# A minibinder against head completion nuclease

The target was head completion nuclease, possibly just one domain of it. The site was a helix and the loop leading into it, together with a second loop from earlier in the chain.

Target sequence: MTYHTMYMAYKGKFKPKHTKKYKGDPTQIIYRSLWEKKFMEYCDLTENISQWQSEEFWIPYKNPLDRKMHRYFPDFFIKYQDANGKKRSVVIEVKPKKQCKSPPKNPKKRTKAWAHDVQTWVINQAKWEAAEQYCADRKYEFKIMTEDDLGISHDRRRY

Starting 64-residue minibinder: MSVREAIELLAELFEEYSEELEELEEEGGEDAARRYRHLREDFVELLRSFPPFRSRYFFFLRFR

Computed backbone of the complex, before any changes:
Amino acid sequence: MTYHTMYMAYKGKFKPKHTKKYKGDPTQIIYRSLWEKKFMEYCDLTENISQWQSEEFWIPYKNPLDRKMHRYFPDFFIKYQDANGKKRSVVIEVKPKKQCKSPPKNPKKRTKAWAHDVQTWVINQAKWEAAEQYCADRKYEFKIMTEDDLGISHDRRRY
Amino acid sequence: MSVREAIELLAELFEEYSEELEELEEEGGEDAARRYRHLREDFVELLRSFPPFRSRYFFFLRFR
Repeated sequence: MTYHTMYMAYKGKFKPKHTKKYKGDPTQIIYRSLWEKKFMEYCDLTENISQWQSEEFWIPYKNPLDRKMHRYFPDFFIKYQDANGKKRSVVIEVKPKKQCKSPPKNPKKRTKAWAHDVQTWVINQAKWEAAEQYCADRKYEFKIMTEDDLGISHDRRRY
Repeated sequence: MSVREAIELLAELFEEYSEELEELEEEGGEDAARRYRHLREDFVELLRSFPPFRSRYFFFLRFR
């Protein structure tokens, strides 16, 4: 599999313009995809977002494949003020739409790639279930953001 | 599909690999031996990615 995709090859350091918004060491912010970089730019430049952090905390979850406790580091945590002036806290995972849907139950062939996709799906469901509970306990929201949410899809649009 | 169904499908897949490898081993001959080696390499690669299944199929892993 090539998911060491081109997107994983775009690792770099993000340099925010508004360092006080970042909760952590703003000189050590690492993006691992252009999707993450784009979201970081949004956090940095959007006035309604008062705080953001990248991979600075973890949520325990049980991996159903090995039945052991593991650590999940969500991509982002943000605090923002909504249109009504209410402060909201959101835990965010950035993920391609394809990985948000289960692999087909009955593929034409049960390939190695399919098996890895199924494993990834199982682990992600466990992580996200734990994240939902973690957020519910703290009155945070949990949100998975895809290319549609980030405006990355549609290099080619029909007019 | 559910998480439970996904785990069951993975277990079914590993059992299918194991059964096919046994059949190829019993079949014998140059063609079966070549197919055995290819399938075994695929199975070992998968087992390395799925720790809970590695102990069940340890026989196929010890060539390494």

All structures and binding effects here were computed, not measured. Each mutant was made from, and compared with, the best design so far, called the reference. Residues named from P64 upward are the target's; all lower numbers are the binder's.

## The binder's loop and the target's basic patch

In the starting design, F50 lay against A115 and Q119, and P52 against L65 and D66. F50Y/P52Q likely made the binder looser. Y50 traded A115 for L65, Q52 hydrogen-bonded to the L65 backbone, and S49 lost its backbone hydrogen bond with Q119. The new polar contact apparently did not repay these losses.

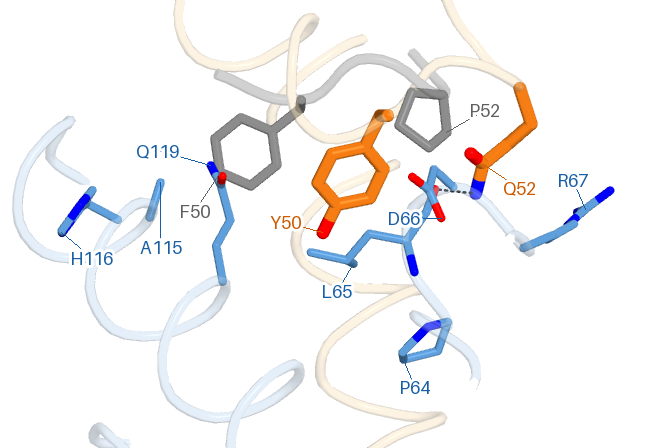
F50Y/P52Q near L65, D66, A115 and Q119, with old side chains gray, new ones orange and target residues blue. The close-ups each come from a single predicted structure, whose polar contacts are dashed; some don't hold up in repeat predictions, and the text doesn't count them.

L9M/D42S changed a leucine resting on K105 and W114 and an aspartate salt-bridged to K112. The predicted hold on the target loosened. The mutant could not be placed reliably, so either altered packing or the removed charge could have been responsible.

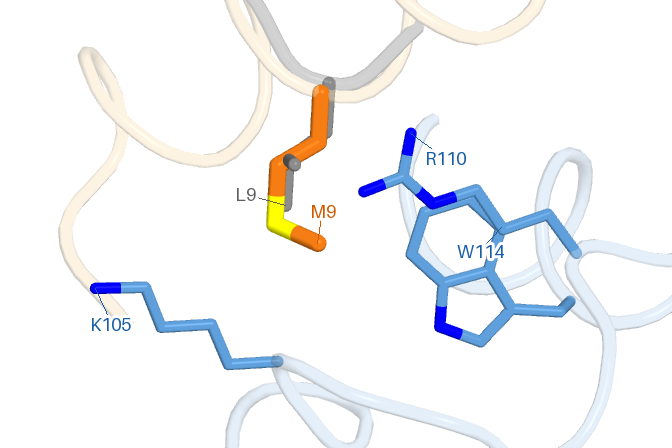
L9M beside K105, R110 and W114.

E16Q/F50L removed the charge from a salt bridge with R110 and the ring from A115 and Q119. All told, this mutant was predicted to bind about as well as the reference. Q16 only grazed R110, while L50 kept Q119, suggesting that this salt bridge was worth little.

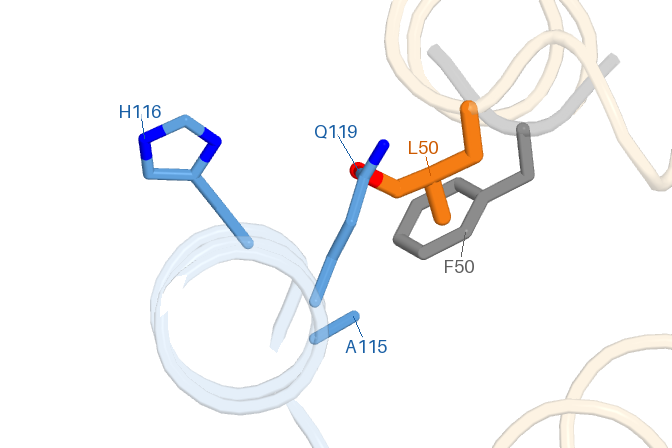
F50L beside A115, H116 and Q119.

## Along the target helix

L13 touched only R110, and S55 had no stable partner. L13F/S55R likely made the binder far tighter, and it became the reference. F13 spread across R110, T111, K112, W114 and A115, while L10 gained Q119 and F50 gained H116. The salt bridges from E16 and E45 disappeared. Since R55 sat near the similarly charged K68, the ring's broad packing was the more plausible source of the gain, though the two were not separated.

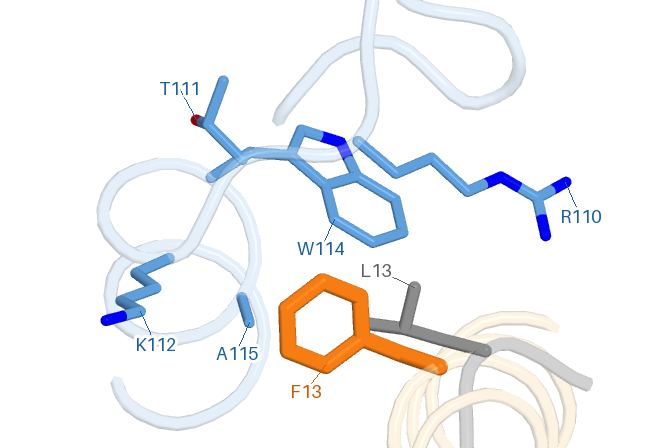
L13F among R110, T111, K112, W114 and A115.

E45D/F50D shortened a now unengaged glutamate and replaced the ring covering A115, H116 and Q119. The modelled hold loosened sharply. D45 found no partner, D50 merely brushed L65 and Q119, and the S49 hydrogen bond vanished. A short carboxylate, costly to strip of water, was probably a poor replacement for a nonpolar ring.

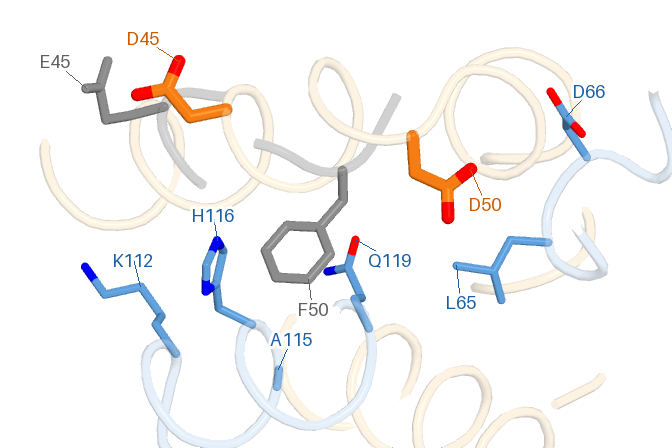
F50D/E45D with L65, D66, K112, A115, H116 and Q119.

A6 leaned on W121, and S49 made its backbone hydrogen bond with Q119. Overall, A6G/S49E was predicted to bind much like the reference. E49 hydrogen-bonded to H116 and formed a salt bridge with K112, while D42 lost its own. M1 gained contact with W121 as V3 and position 6 left it. The mutant seemed to exchange contacts more than add them.

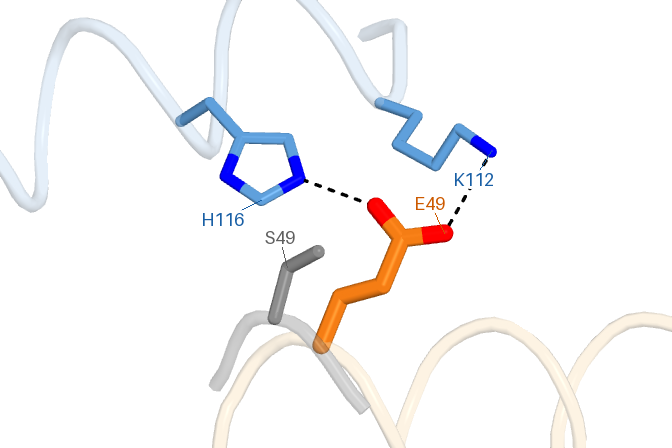
S49E beside K112 and H116.

Y17M/S49E paired the same substitution at the Q119 contact with removal of a tyrosine that skimmed K112. It likely made the binder looser. M17 had no lasting contact, and E49 reached H116 without bridging to K112. Salt bridges from E16 and E45 returned, so the contacts offered no clear explanation.

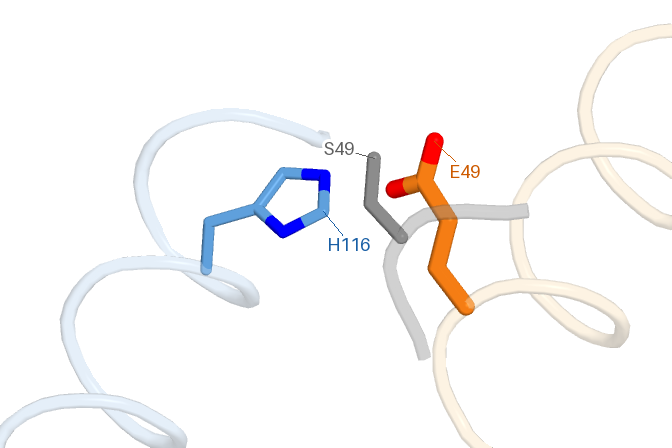
S49E beside H116.

Y17D/P52K changed that tyrosine again, along with the proline against L65 and D66. The computed hold loosened greatly. The binder shifted, neither new side chain engaged the target, I7 left P64 and L65, and D42 lost its salt bridge. Losing the proline's compact ring may have unseated this edge, although Y17 could also have supported the binder's fold.

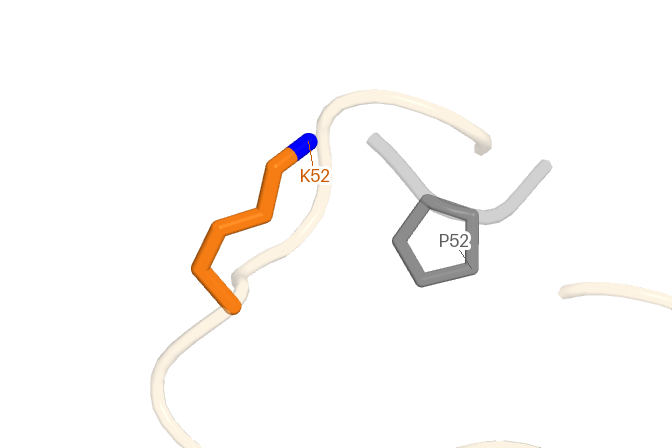
P52K, with the old binder laid onto the new pose and no target residue close enough to draw.

## The binder's first helix and its neighbors

V3A/P52I trimmed a valine touching W121 and Q125 and again replaced the proline against L65 and D66. On balance, predicted binding was about the same. A3 met P64, and I52 retained L65. A nonpolar side chain at 52 thus seemed acceptable, in contrast to the glutamine and lysine in earlier mutants.

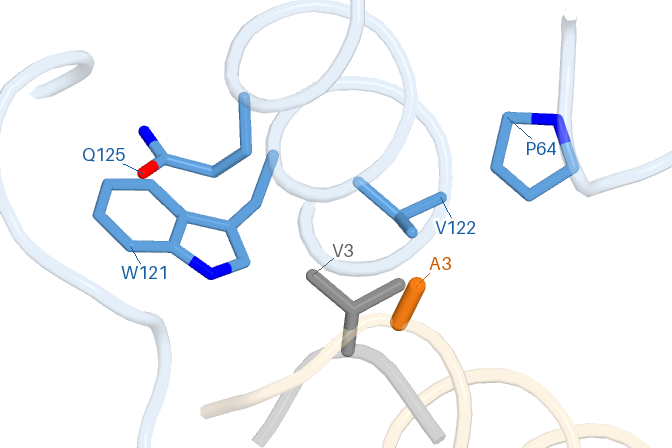
V3A among P64, W121, V122 and Q125.

L9 rested on K105 and W114, and L10 on A115, V118 and Q119. L9D/L10R likely made the binder far looser. No dependable pose emerged, but putting two charges against a largely nonpolar helix face would be expected to sacrifice packing and incur a desolvation cost.

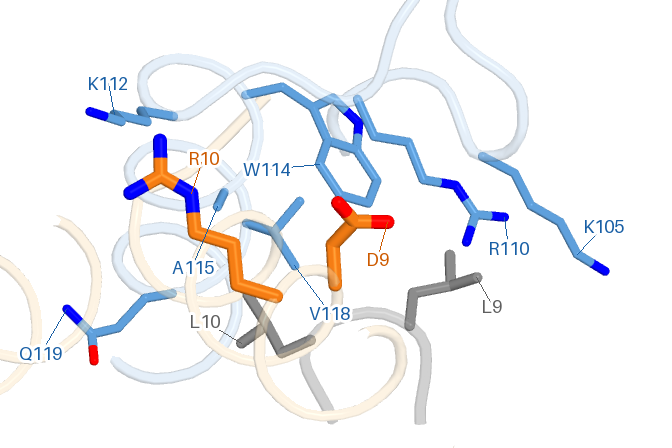
L9D/L10R laid onto the reference pose, near K105, W114, A115, V118 and Q119.

F13V/F53V removed the ring spanning R110 to A115 and another touching L65. The predicted hold loosened markedly. V13 hardly reached R110 and W114, V53 lost the target, and F50 slipped off A115 and H116. Valine was probably too short at one or both positions, and the returning E16 and E45 salt bridges did not compensate.

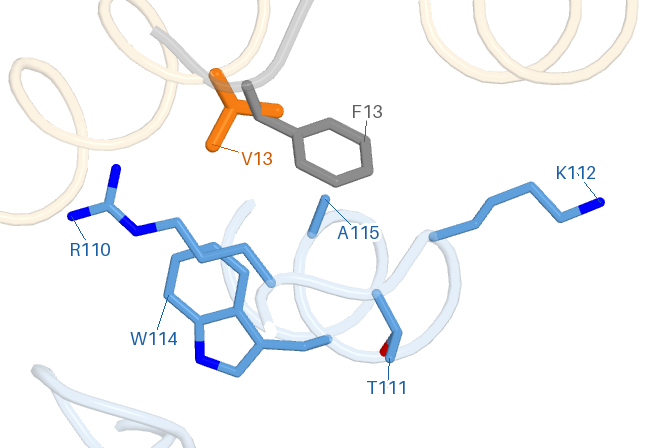
F13V among R110, T111, K112, W114 and A115.

V3I/A6G altered two residues that met W121, with V3 also touching Q125. All told, this mutant was predicted to bind more strongly, and it became the reference. I3 reached P64, Q125 and A126, while G6 lightly touched V118 and V122. M1 settled against W121 and gained a backbone hydrogen bond with it. That had also happened in A6G/S49E without a net gain, pointing to the larger isoleucine, perhaps helped by the room glycine left.

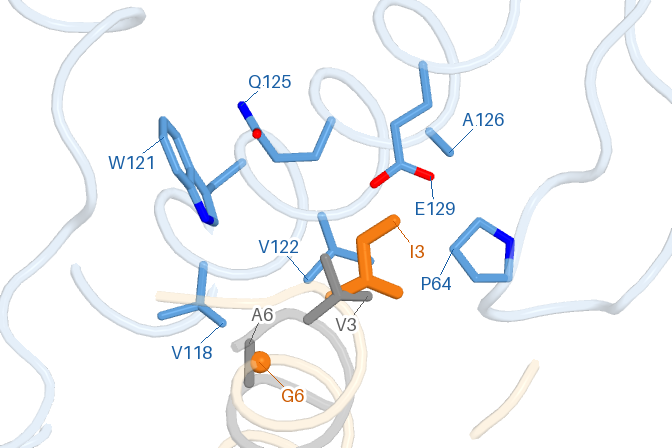
V3I/A6G among P64, V118, W121, V122, Q125 and A126.

## The center and rim of the interface

E12 formed a salt bridge with R110, and F13 covered R110, T111, W114 and A115. E12W/F13L likely made the binder far looser. Both new side chains contacted only R110, and the S49 hydrogen bond was lost. A neighboring aromatic apparently could not stand in for F13, though the lost salt bridge may also have counted.

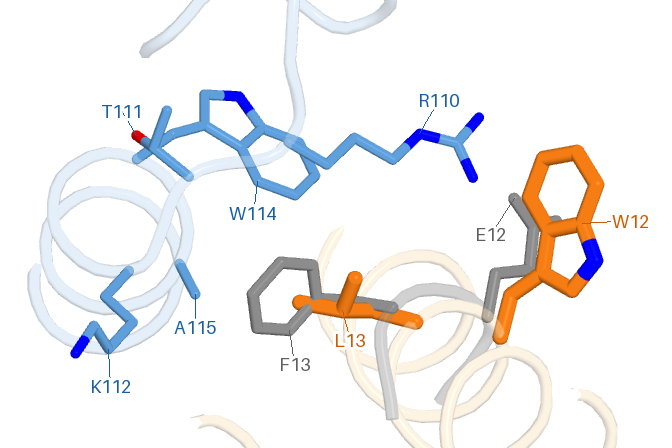
E12W/F13L near R110, T111, K112, W114 and A115.

L10F/F50L swapped the leucine on A115, V118 and Q119 with the phenylalanine on A115, H116 and Q119. The modelled hold loosened sharply. F10 kept the leucine's partners and added L65, but L50 only grazed Q119. Because F50L had seemed tolerable earlier, F10 may have been too bulky, or the ring at 50 may have mattered more once it reached H116.

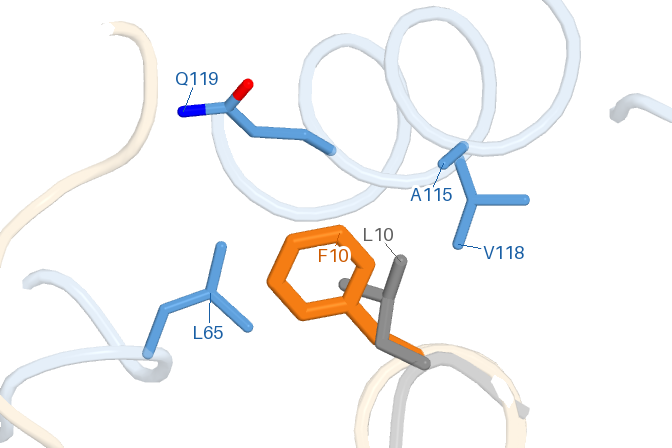
L10F among L65, A115, V118 and Q119.

Neither glutamate changed in E41A/E45D had a persistent target contact. The mutant was predicted to bind essentially no differently. Both replacements stayed unengaged, which also suggested that F50D had driven the earlier loss with E45D/F50D.

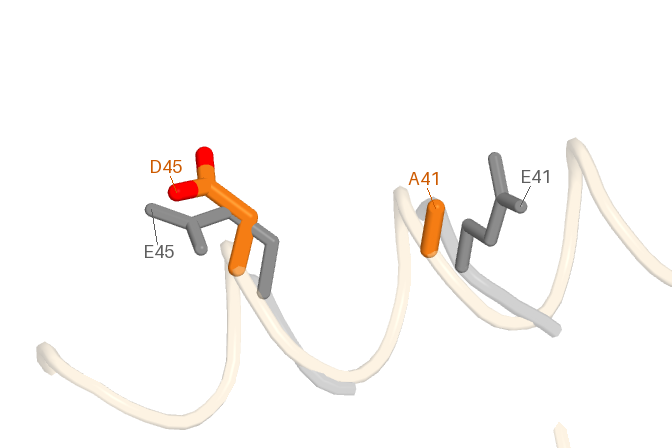
E41A/E45D, with no target residue close enough to draw.

I7 touched P64, and L10 lay on A115, V118 and Q119. I7V/L10M likely made the binder looser. Both new residues kept those partners and added L65, so the contacts did not explain the decline. Methionine's flexibility or valine's smaller volume may have made for a poorer fit.

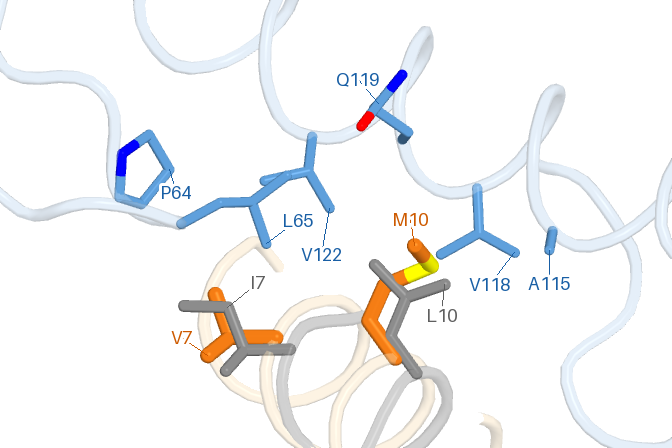
I7V/L10M among P64, L65, A115, V118, Q119 and V122.

G6R/S49H enlarged the glycine close to V118 and V122 and the serine hydrogen-bonded to Q119. The predicted hold loosened greatly. The pose was too uncertain to interpret, though arginine could well have crowded a spot that had accommodated alanine and glycine.

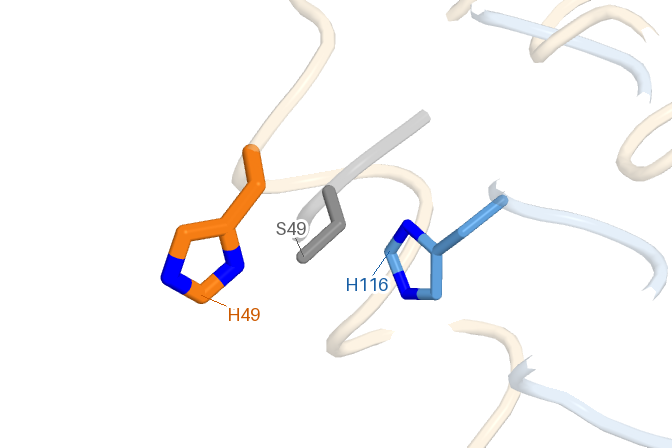
S49H laid onto the reference pose, beside H116.

## What the target wants

The best design carried V3I/A6G/L13F/S55R. It was predicted to bind far more strongly than the start, with a confidently modelled interface.

Final sequence: MSIREGIELLAEFFEEYSEELEELEEEGGEDAARRYRHLREDFVELLRSFPPFRRRYFFFLRFR

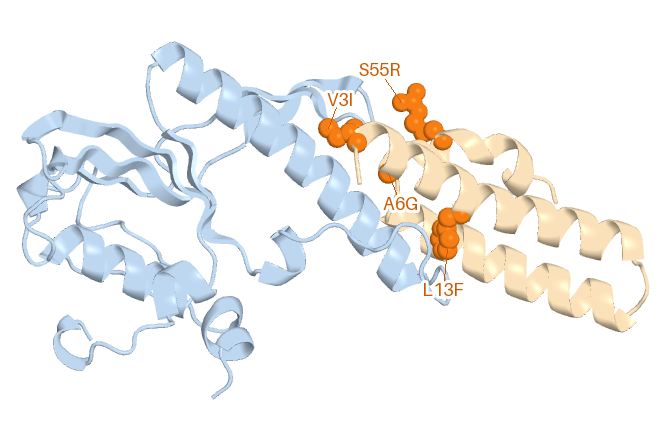
The final complex, with the target pale blue, the binder pale orange and side chains that differ from the start as orange spheres.

Since substitutions came in pairs, preferences at single positions remained inferences. The predictions favored a well-fitted nonpolar face along the target helix: phenylalanine at 13 over R110, T111, W114 and A115, leucines at 9 and 10 against W114 and V118, and phenylalanine at 50 across A115, H116 and Q119. Toward the binder's N-terminus they favored isoleucines at 3 and 7 against P64, with a small residue at 6 and M1 on W121. Proline or isoleucine at 52 suited L65.

Around that face, E5, E12 and D42 paired with K105, R110 and K112, and S49 hydrogen-bonded to Q119. Extra salt bridges from 16 and 45 appeared dispensable, 41 tolerated alanine, and R55 had no demonstrated benefit. The predictions argued against charge at 9, 10 or 50, a smaller side chain at 13, replacing L10 or Y17, polar residues at 52, and bulk at 6.